The target is a bacterial GNAT family acetyltransferase.

Target sequence: MDIREAIAADRESAVALWHAAGLVADHNPPGADFDRAVASPQSAVLLGEIAGALAASCMVGDDGHRGWVYYVSADPSRPREGLGRQIMDAAAKWLKDRGCRKAMLMVRPTNTKVLGFYEGIEWEAEERSIFVKWLHPKFPDSQDT

Starting minibinder sequence: SKEEEARAVGYAIYNQFLKEKEAAKSEEEKEAIKEKFRKIYEQKAEEFGQYKIFQTFIDFLDQ

The two are predicted to dock like this:
Amino acid sequence: MDIREAIAADRESAVALWHAAGLVADHNPPGADFDRAVASPQSAVLLGEIAGALAASCMVGDDGHRGWVYYVSADPSRPREGLGRQIMDAAAKWLKDRGCRKAMLMVRPTNTKVLGFYEGIEWEAEERSIFVKWLHPKFPDSQDT
Amino acid sequence: SKEEEARAVGYAIYNQFLKEKEAAKSEEEKEAIKEKFRKIYEQKAEEFGQYKIFQTFIDFLDQ
């Protein structure tokens, strides 16, 4: 699988893959997230291609303290080809090459399949409480009745 | 599962749409490609149209 950083022209294909992987929650703006990630020097969208076709993707970012990985996606028509491991390895390399010492992601504790995936690729589970505050309405289109 | 099939089928069709749209040389060709793929999705909608993810890909034809 060939790894490259996305450019603006990759928006539609990357966002479609993120949706296809079931990782776009109902309240997330994936297009806006893509745009900001591509525009910042501290972040990127990584694309994994096979014979020129998009097969995997993720978003990576370094906040000055930790590396973070979001939208980890593999082509749902290509199960068990190791694509998830390959894109995660690319994410870790991207962050490591930029001096990041620890890469992190979040998984709902009820999502046992995804937890098993990350354990299977040698990422460590750590117990944390995560506290959130919505700085904008969670569903900005809730007035669209 | 049927939802997993809907996701995989919907995405595979959308990938082919993007490939053809990228090769299109005019807005008229792009519009014809949209209509071609709308019909392809309609043919699959009896089996998969009840799944939100399948409708999401249909909606993407117009973005």
């Amino acid at each position: 699988m060939d790894i490259r950083e996305a450019i603006a022209a990759d928006r539609e294909s990357a966002v479609a893959l993120w949706h296809a992987a079931g990782l776009v929650a109902d309240h997330n703006p994936p297009g806006a997230d893509f745009d900001r990630a591509v525009a910042s020097p501290q972040s990127a969208v990584l694309l994994g291609e096979i014979a020129g076709a998009l097969a995997a993707s993720c978003m990576v970012g370094d906040d000055g303290h930790r590396g973070w990985v979001y939208y980890v996606s593999a082509d749902p028509s290509r199960p068990r080809e190791g694509l998830g491991r390959q894109i995660m390895d690319a994410a870790a390399k991207w962050l490591k090459d930029r001096g990041c010492r620890k890469a992190m992601l979040m998984v709902r504790p009820t999502n046992t399949k995804v937890l098993g995936f990350y354990e299977g690729i040698e990422w460590e589970a750590e117990e944390r409480s995560i506290f959130v505050k919505w700085l904008h309405p969670k569903f900005p289109d809730s007035q669209d009745t | 599962s049927k939802e997993e099939e809907a996701r995989a089928v919907g995405y595979a069709i959308y990938n082919q749409f993007l490939k053809e749209k990228e090769a299109a040389k005019s807005e008229e060709e792009k519009e014809a490609i949209k209509e071609k793929f709308r019909k392809i999705y309609e043919q699959k909608a009896e089996e998969f149209g009840q799944y939100k993810i399948f409708q999401t890909f249909i909606d993407f034809l117009d973005q």

All structures and binding effects here are computed estimates that would need confirming by experiment.

## Design 1: position 4

The first substitution is E to Y at position 4, in the binder's first helix, where the glutamate only grazes target K113. Computed against the starting design, it is strongly negative for binding. No reliable bound structure emerges, so I can only suggest that a bulky ring fits poorly here. The starting design remains the current lead.

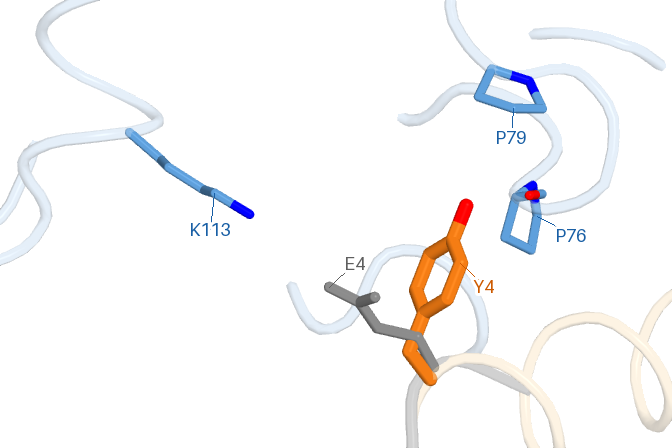
E to Y at position 4, overlaid on the earlier pose, with the old side chain gray, the new one orange, and target P76, P79 and K113 blue. Here and below, any dashes link polar atoms that lie close in one sampled model; the text follows the consensus of the predictions, so the two can differ.

## Design 2: position 11

Next is Y to L at position 11, in helix 1, where the tyrosine lies against target A16, L17, A20, D75 and P76. The variant's predicted affinity increases, and it becomes the current lead. Leucine keeps all those partners except D75. Elsewhere, binder Y14 reaches target E12, binder F57 shifts from target A16 to H19, and binder I53 trades packing against that histidine for a backbone hydrogen bond. A smaller aliphatic side chain probably settles better into this mostly nonpolar patch.

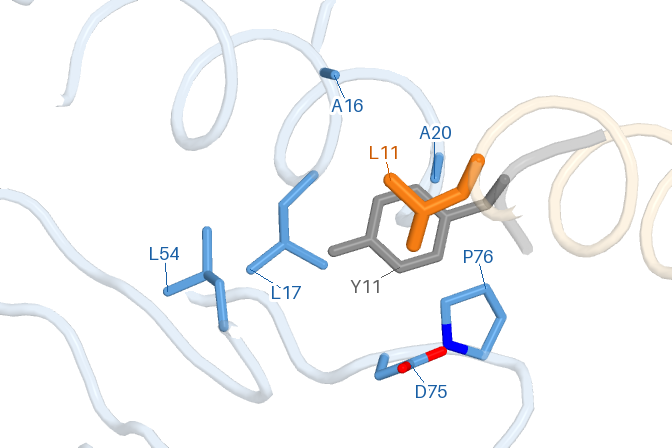
Y to L at position 11, with target A16, L17, A20, D75 and P76.

## Design 3: position 53

In helix 3 we have I to L at position 53, the residue making that backbone hydrogen bond to target H19. With leucine included, the binder is expected to outbind the current lead, so the substitution is carried forward. L53 keeps the bond and also packs against the histidine, perhaps because its branch point lies farther from the backbone. Binder R7 gains a hydrogen bond to the backbone of target A20 and contact with target P76, while binder A8 meets target S77.

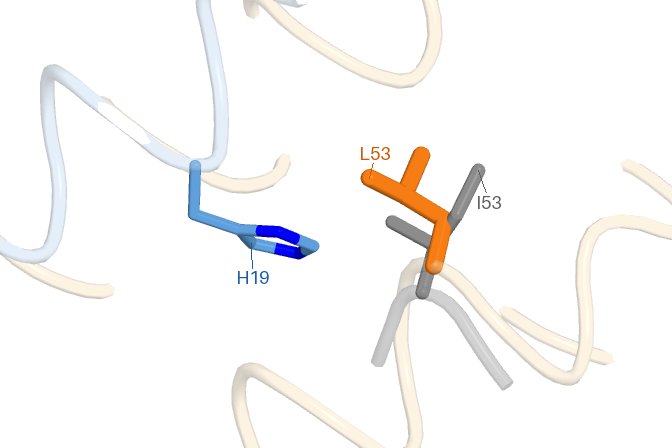
I to L at position 53, beside target H19.

## Design 4: positions 4 and 60

This design pairs E to F at position 4 with F to S at position 60. Binder E4 now forms a salt bridge with target K113, and F60, in helix 3, covers target V15, A16 and H19. Against the current lead, the pair computes as strongly negative for binding, with no dependable placement on the target. Another ring at position 4 or lost hydrophobic surface at 60 could be responsible; the two cannot be separated.

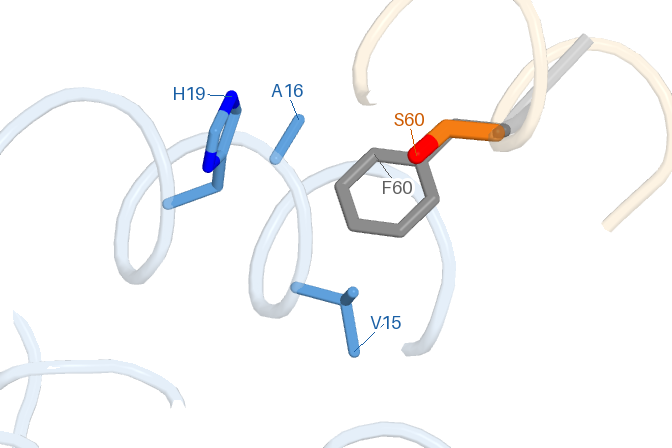
F to S at position 60, overlaid on the earlier pose, with target V15, A16 and H19.

## Design 5: position 45

A to G at position 45 changes a helix 2 residue with no persistent target contact. Predicted affinity decreases sharply, and the model cannot settle on a complex. Contacts do not explain this, but glycine's flexibility may destabilize the helix and the fold around it.

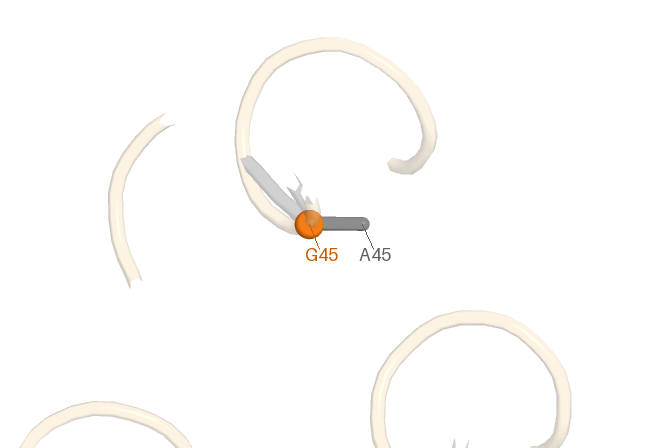
A to G at position 45, overlaid on the earlier pose, with no target residue close enough to draw.

## Design 6: position 12

A to V at position 12 alters a helix 1 alanine that also lacks a steady partner on the target. With valine there, the binder is expected to fall far short of the current lead. No convincing complex forms; possibly the larger, beta-branched residue crowds its neighbours or strains the helix carrying binder L11.

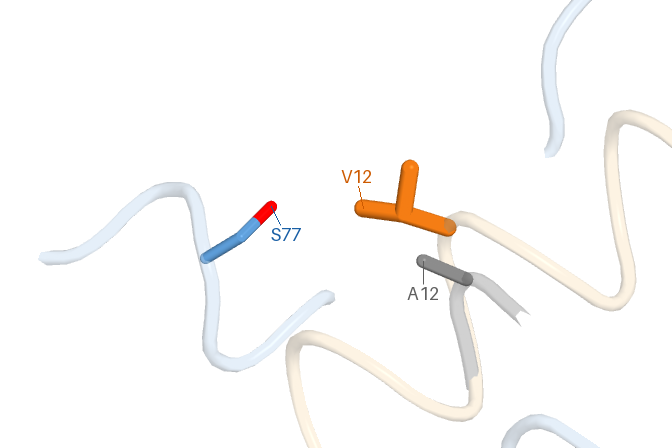
A to V at position 12, near target S77.

## Design 7: position 63

Q to E at position 63 changes the binder's C-terminal residue, which rests against target E12. The computed effect relative to the current lead is strongly negative for binding. The glutamate merely brushes target R11 and G31, while binder Y14 loses target E12 and binder L18 loses target S13. Repulsion between the new carboxylate and target E12 is a plausible cause.

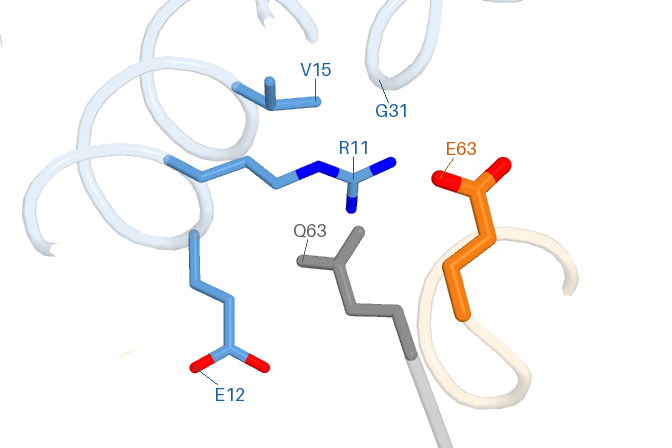
Q to E at position 63, with target R11, E12, V15 and G31.

## Design 8: position 4

E to G at position 4 removes the side chain that pairs with target K113. Predicted affinity is maintained, and the current lead stays as it is. Glycine only skims target P76, which suggests that the salt bridge contributes little, as is common for exposed ion pairs.

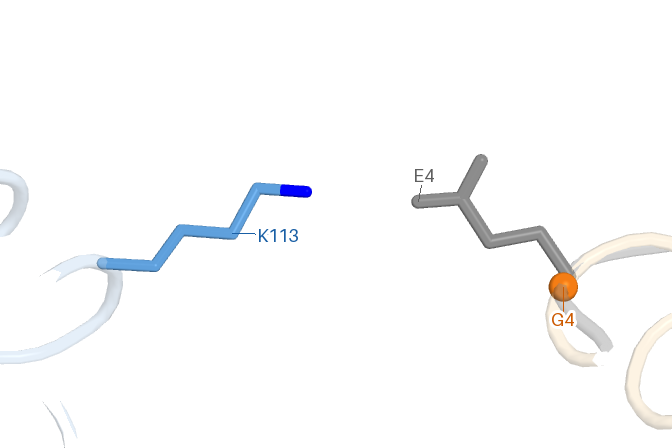
E to G at position 4, with target K113.

## Design 9: position 4

E to K at position 4 reverses the charge facing target K113. With lysine included, the binder is predicted to track the current lead closely, and E4 is retained. Lysine makes glancing contact with target P76 and P79, and binder L11 loses target P76. Since both glycine and lysine are tolerated, tyrosine's difficulty more likely comes from its ring than from the missing negative charge.

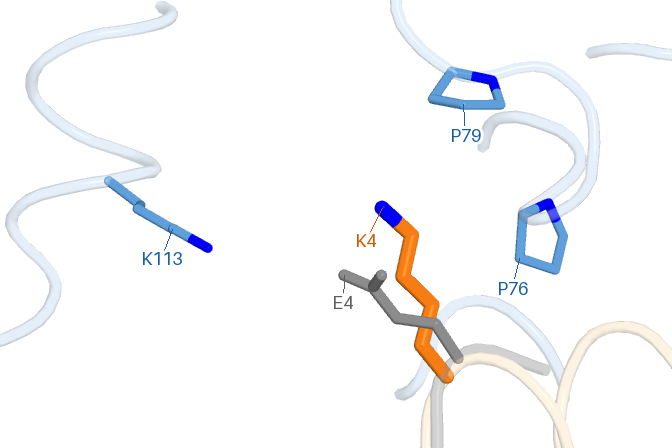
E to K at position 4, with target P76, P79 and K113.

## Design 10: position 57

F to Q at position 57 replaces a helix 3 ring that sits against target H19 and A20. Computed against the current lead, this is strongly negative for binding, and the bound arrangement becomes uncertain. A polar amide probably cannot supply the ring's hydrophobic packing, whether against the target or within the binder.

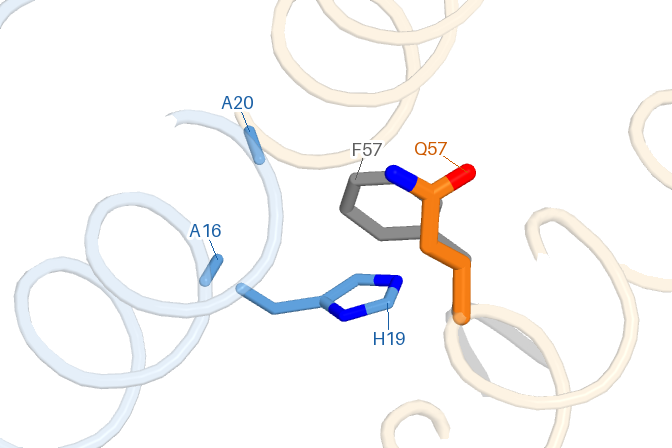
F to Q at position 57, overlaid on the earlier pose, with target A16, H19 and A20.

## Design 11: position 18

L to E at position 18 changes a helix 1 residue lying across target E12 and S13. Modelled affinity drops steeply, leaving no trustworthy complex to inspect. The substitution removes nonpolar surface and, as at position 63, would put an acid beside target E12; both probably count against it.

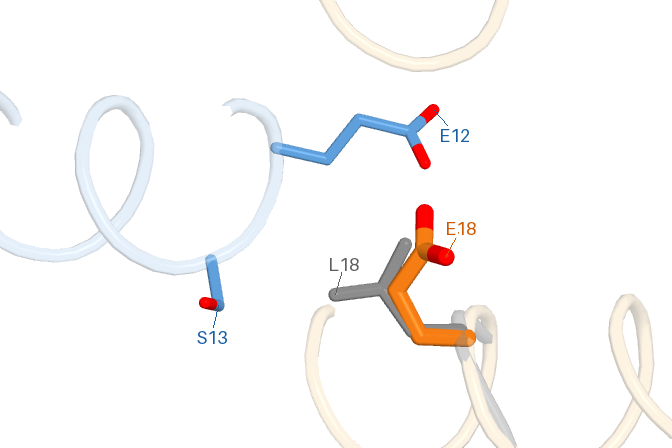
L to E at position 18, overlaid on the earlier pose, with target E12 and S13.

## Design 12: positions 11 and 14

L to D at position 11 comes with Y to L at position 14, both in helix 1. Binder L11 contacts target A16, L17, A20 and P76, and binder Y14 contacts target E12 and A16. With both included, the binder is expected to underperform the current lead by a wide margin, and it finds no well-defined placement. I suspect the cost of burying aspartate in a nonpolar patch, though neither substitution is tested alone.

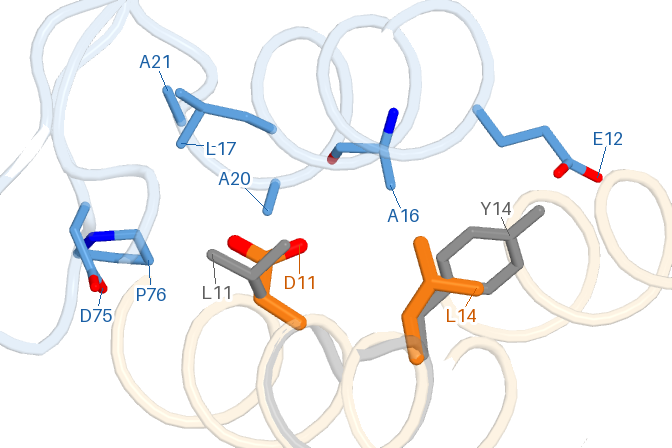
L to D at position 11 and Y to L at position 14, overlaid on the earlier pose, with target E12, A16, L17, A20 and P76.

## Design 13: position 59

D to A at position 59 removes a charge from helix 3, at a site without lasting target contact. The computed result is flat for binding, and the current lead is kept. Alanine finds no steady partner either, so the interface appears not to need this aspartate.

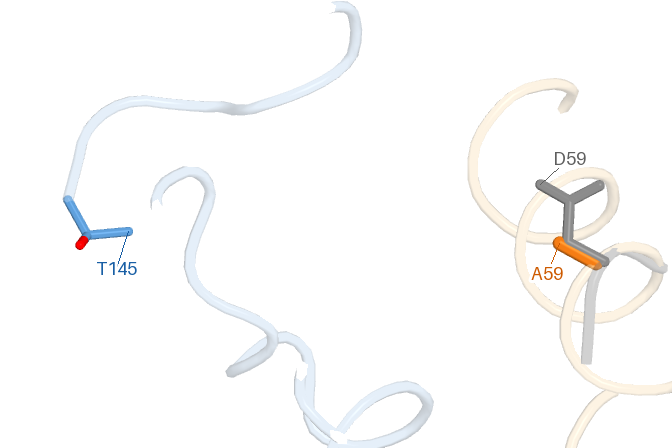
D to A at position 59, with target T145.

## Design 14: positions 43 and 60

Here Q to K at position 43 accompanies F to L at position 60. Binder Q43, in helix 2, has no regular target contact, whereas binder F60 covers target V15, A16 and H19. Predicted affinity increases greatly, and both substitutions pass into the current lead.

K43 stays off the interface. L60 keeps target A16 and H19, and binder Q63 picks up target V15, while binder L53 and F57 both let go of target H19. Leucine may fit the target helix more comfortably, and lysine may act through charge or helix stability, but neither can be credited alone.

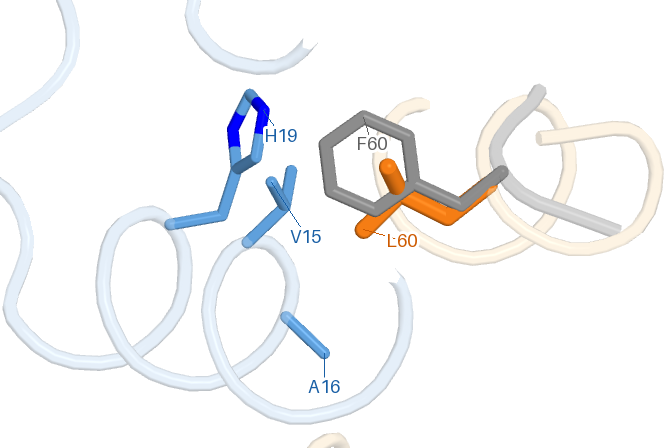
F to L at position 60, with target V15, A16 and H19.

## Design 15: position 18

L to Y at position 18 puts a ring where leucine spans target E12 and S13. Compared with the current lead, it computes as strongly negative for binding. Tyrosine keeps only target E12, binder Y14 loses that same partner, and the salt bridge from binder K52 to target D26 disappears. Taken with the glutamate result, this suggests a site suited to a moderately sized nonpolar side chain.

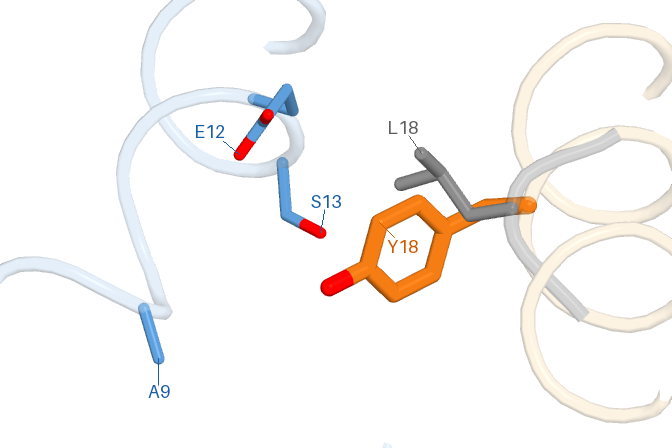
L to Y at position 18, with target A9, E12 and S13.

## Design 16: position 53

L to V at position 53 shortens a residue that no longer touches the target consistently. Predicted affinity holds steady, and the current lead keeps leucine. Valine makes no stable contact either, and binder R7 loses its hydrogen bond to target A20 and its contact with target P76. Position 53 may matter less now that it has disengaged from target H19.

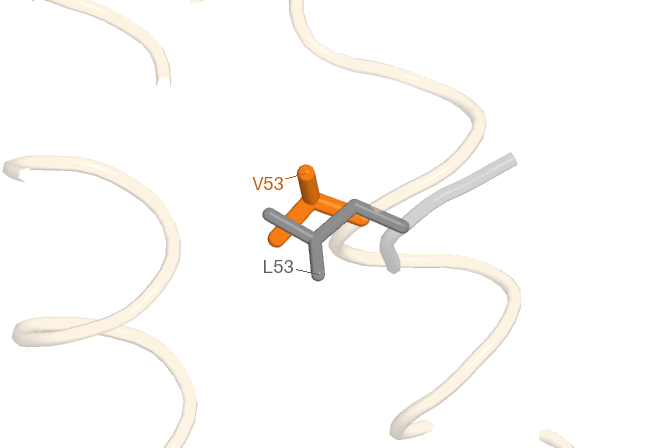
L to V at position 53, with no target residue close enough to draw.

## Design 17: position 50

Q to E at position 50 adds an acid to the binder loop before helix 3, where glutamine has no steady target partner. With it included, the binder is expected to match the current lead closely, and it is not adopted. Glutamate also stays clear of the target, suggesting that the cost of negative charge depends on where it goes.

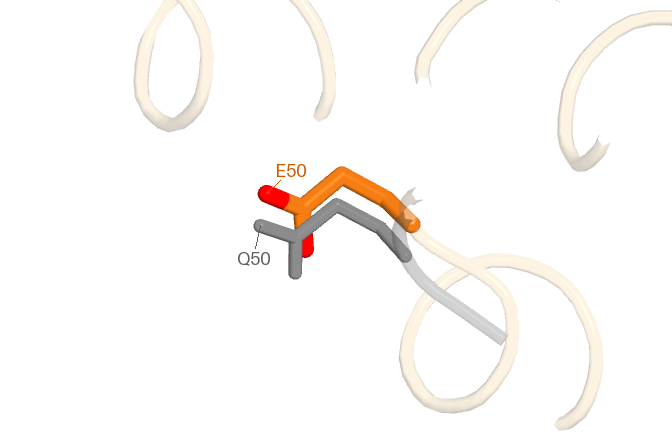
Q to E at position 50, with no target residue near enough to show.

## Design 18: position 21

K to P at position 21 replaces the helix 1 lysine that forms a salt bridge with target E12. Computed against the current lead, it is negative for binding. Proline makes no lasting target contact and lacks the backbone NH a helix normally uses, so either the lost ion pair or local distortion could explain the decline.

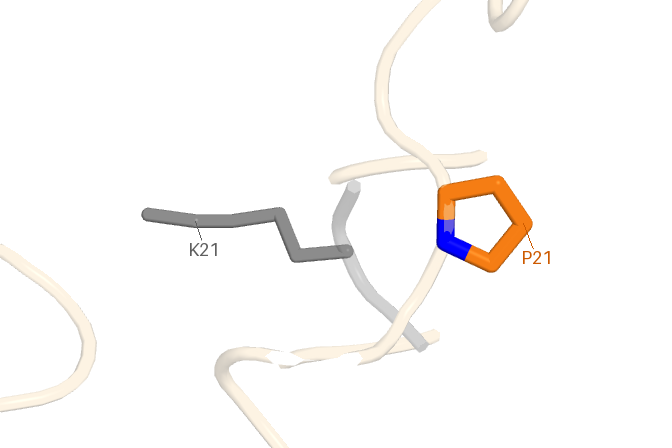
K to P at position 21, with the old binder overlaid on the new pose and no target residue close enough to draw.

## Design 19: positions 7 and 21

R to N at position 7 is combined with K to A at position 21. In helix 1, binder R7 hydrogen bonds to the backbone of target A20 and leans on target A20 and P76, while binder K21 pairs with target E12. Predicted affinity decreases sharply. Asparagine preserves both interactions with target A20 but misses P76, and alanine forms no salt bridge. Losing reach and positive charge probably matters, though each substitution's share is unknown.

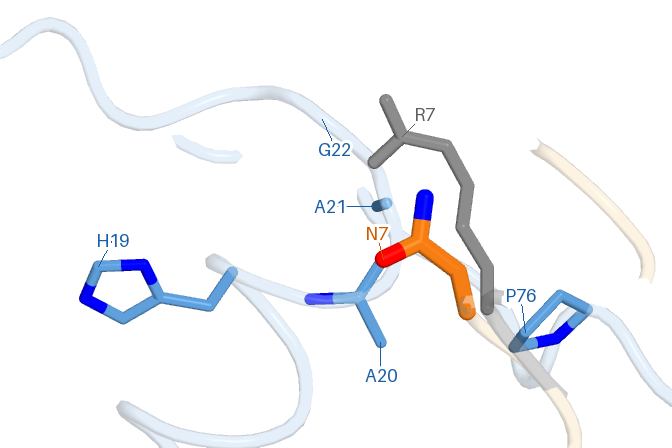
R to N at position 7, with target H19, A20, A21, G22 and P76.

## What the predictions favor

The best design overall is design 14, predicted to bind far better than the start. It carries Y to L at position 11, Q to K at position 43, I to L at position 53 and F to L at position 60.

Final sequence: SKEEEARAVGLAIYNQFLKEKEAAKSEEEKEAIKEKFRKIYEKKAEEFGQYKLFQTFIDLLDQ

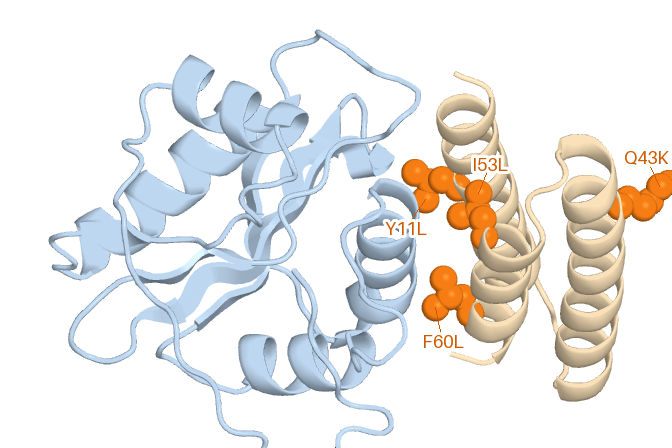
The final complex, with the target pale blue, the binder pale orange, and side chains that differ from the start as orange spheres.

The predictions favor a hydrophobic face, built from binder helices 1 and 3, laid along the target helix bearing E12, A16 and A20. Leucine suits binder position 11, against target A16, L17 and A20, and position 18, against target E12 and S13. It is also favored at position 60, against target A16 and H19, although that evidence comes only together with binder K43. Phenylalanine is much preferred to glutamine at position 57, over target A20, and binder Y14 completes the face.

Around this core, the models favor keeping binder R7 within reach of target A20 and P76, and meeting target E12 with the binder's positive K21 and neutral Q63. Binder K52 pairs with target D26, though its contribution is untested. Positions 50 and 59 tolerate the substitutions tried, position 53 accepts valine in the final design, and position 4 does not appear to need its salt bridge.

The predictions argue against acids near target E12, polar replacements in the hydrophobic face, and aromatic rings at binder positions 4 and 18. They also disfavor valine at 12, proline at 21 and glycine at 45, probably because the binding face depends on well-formed, well-packed helices.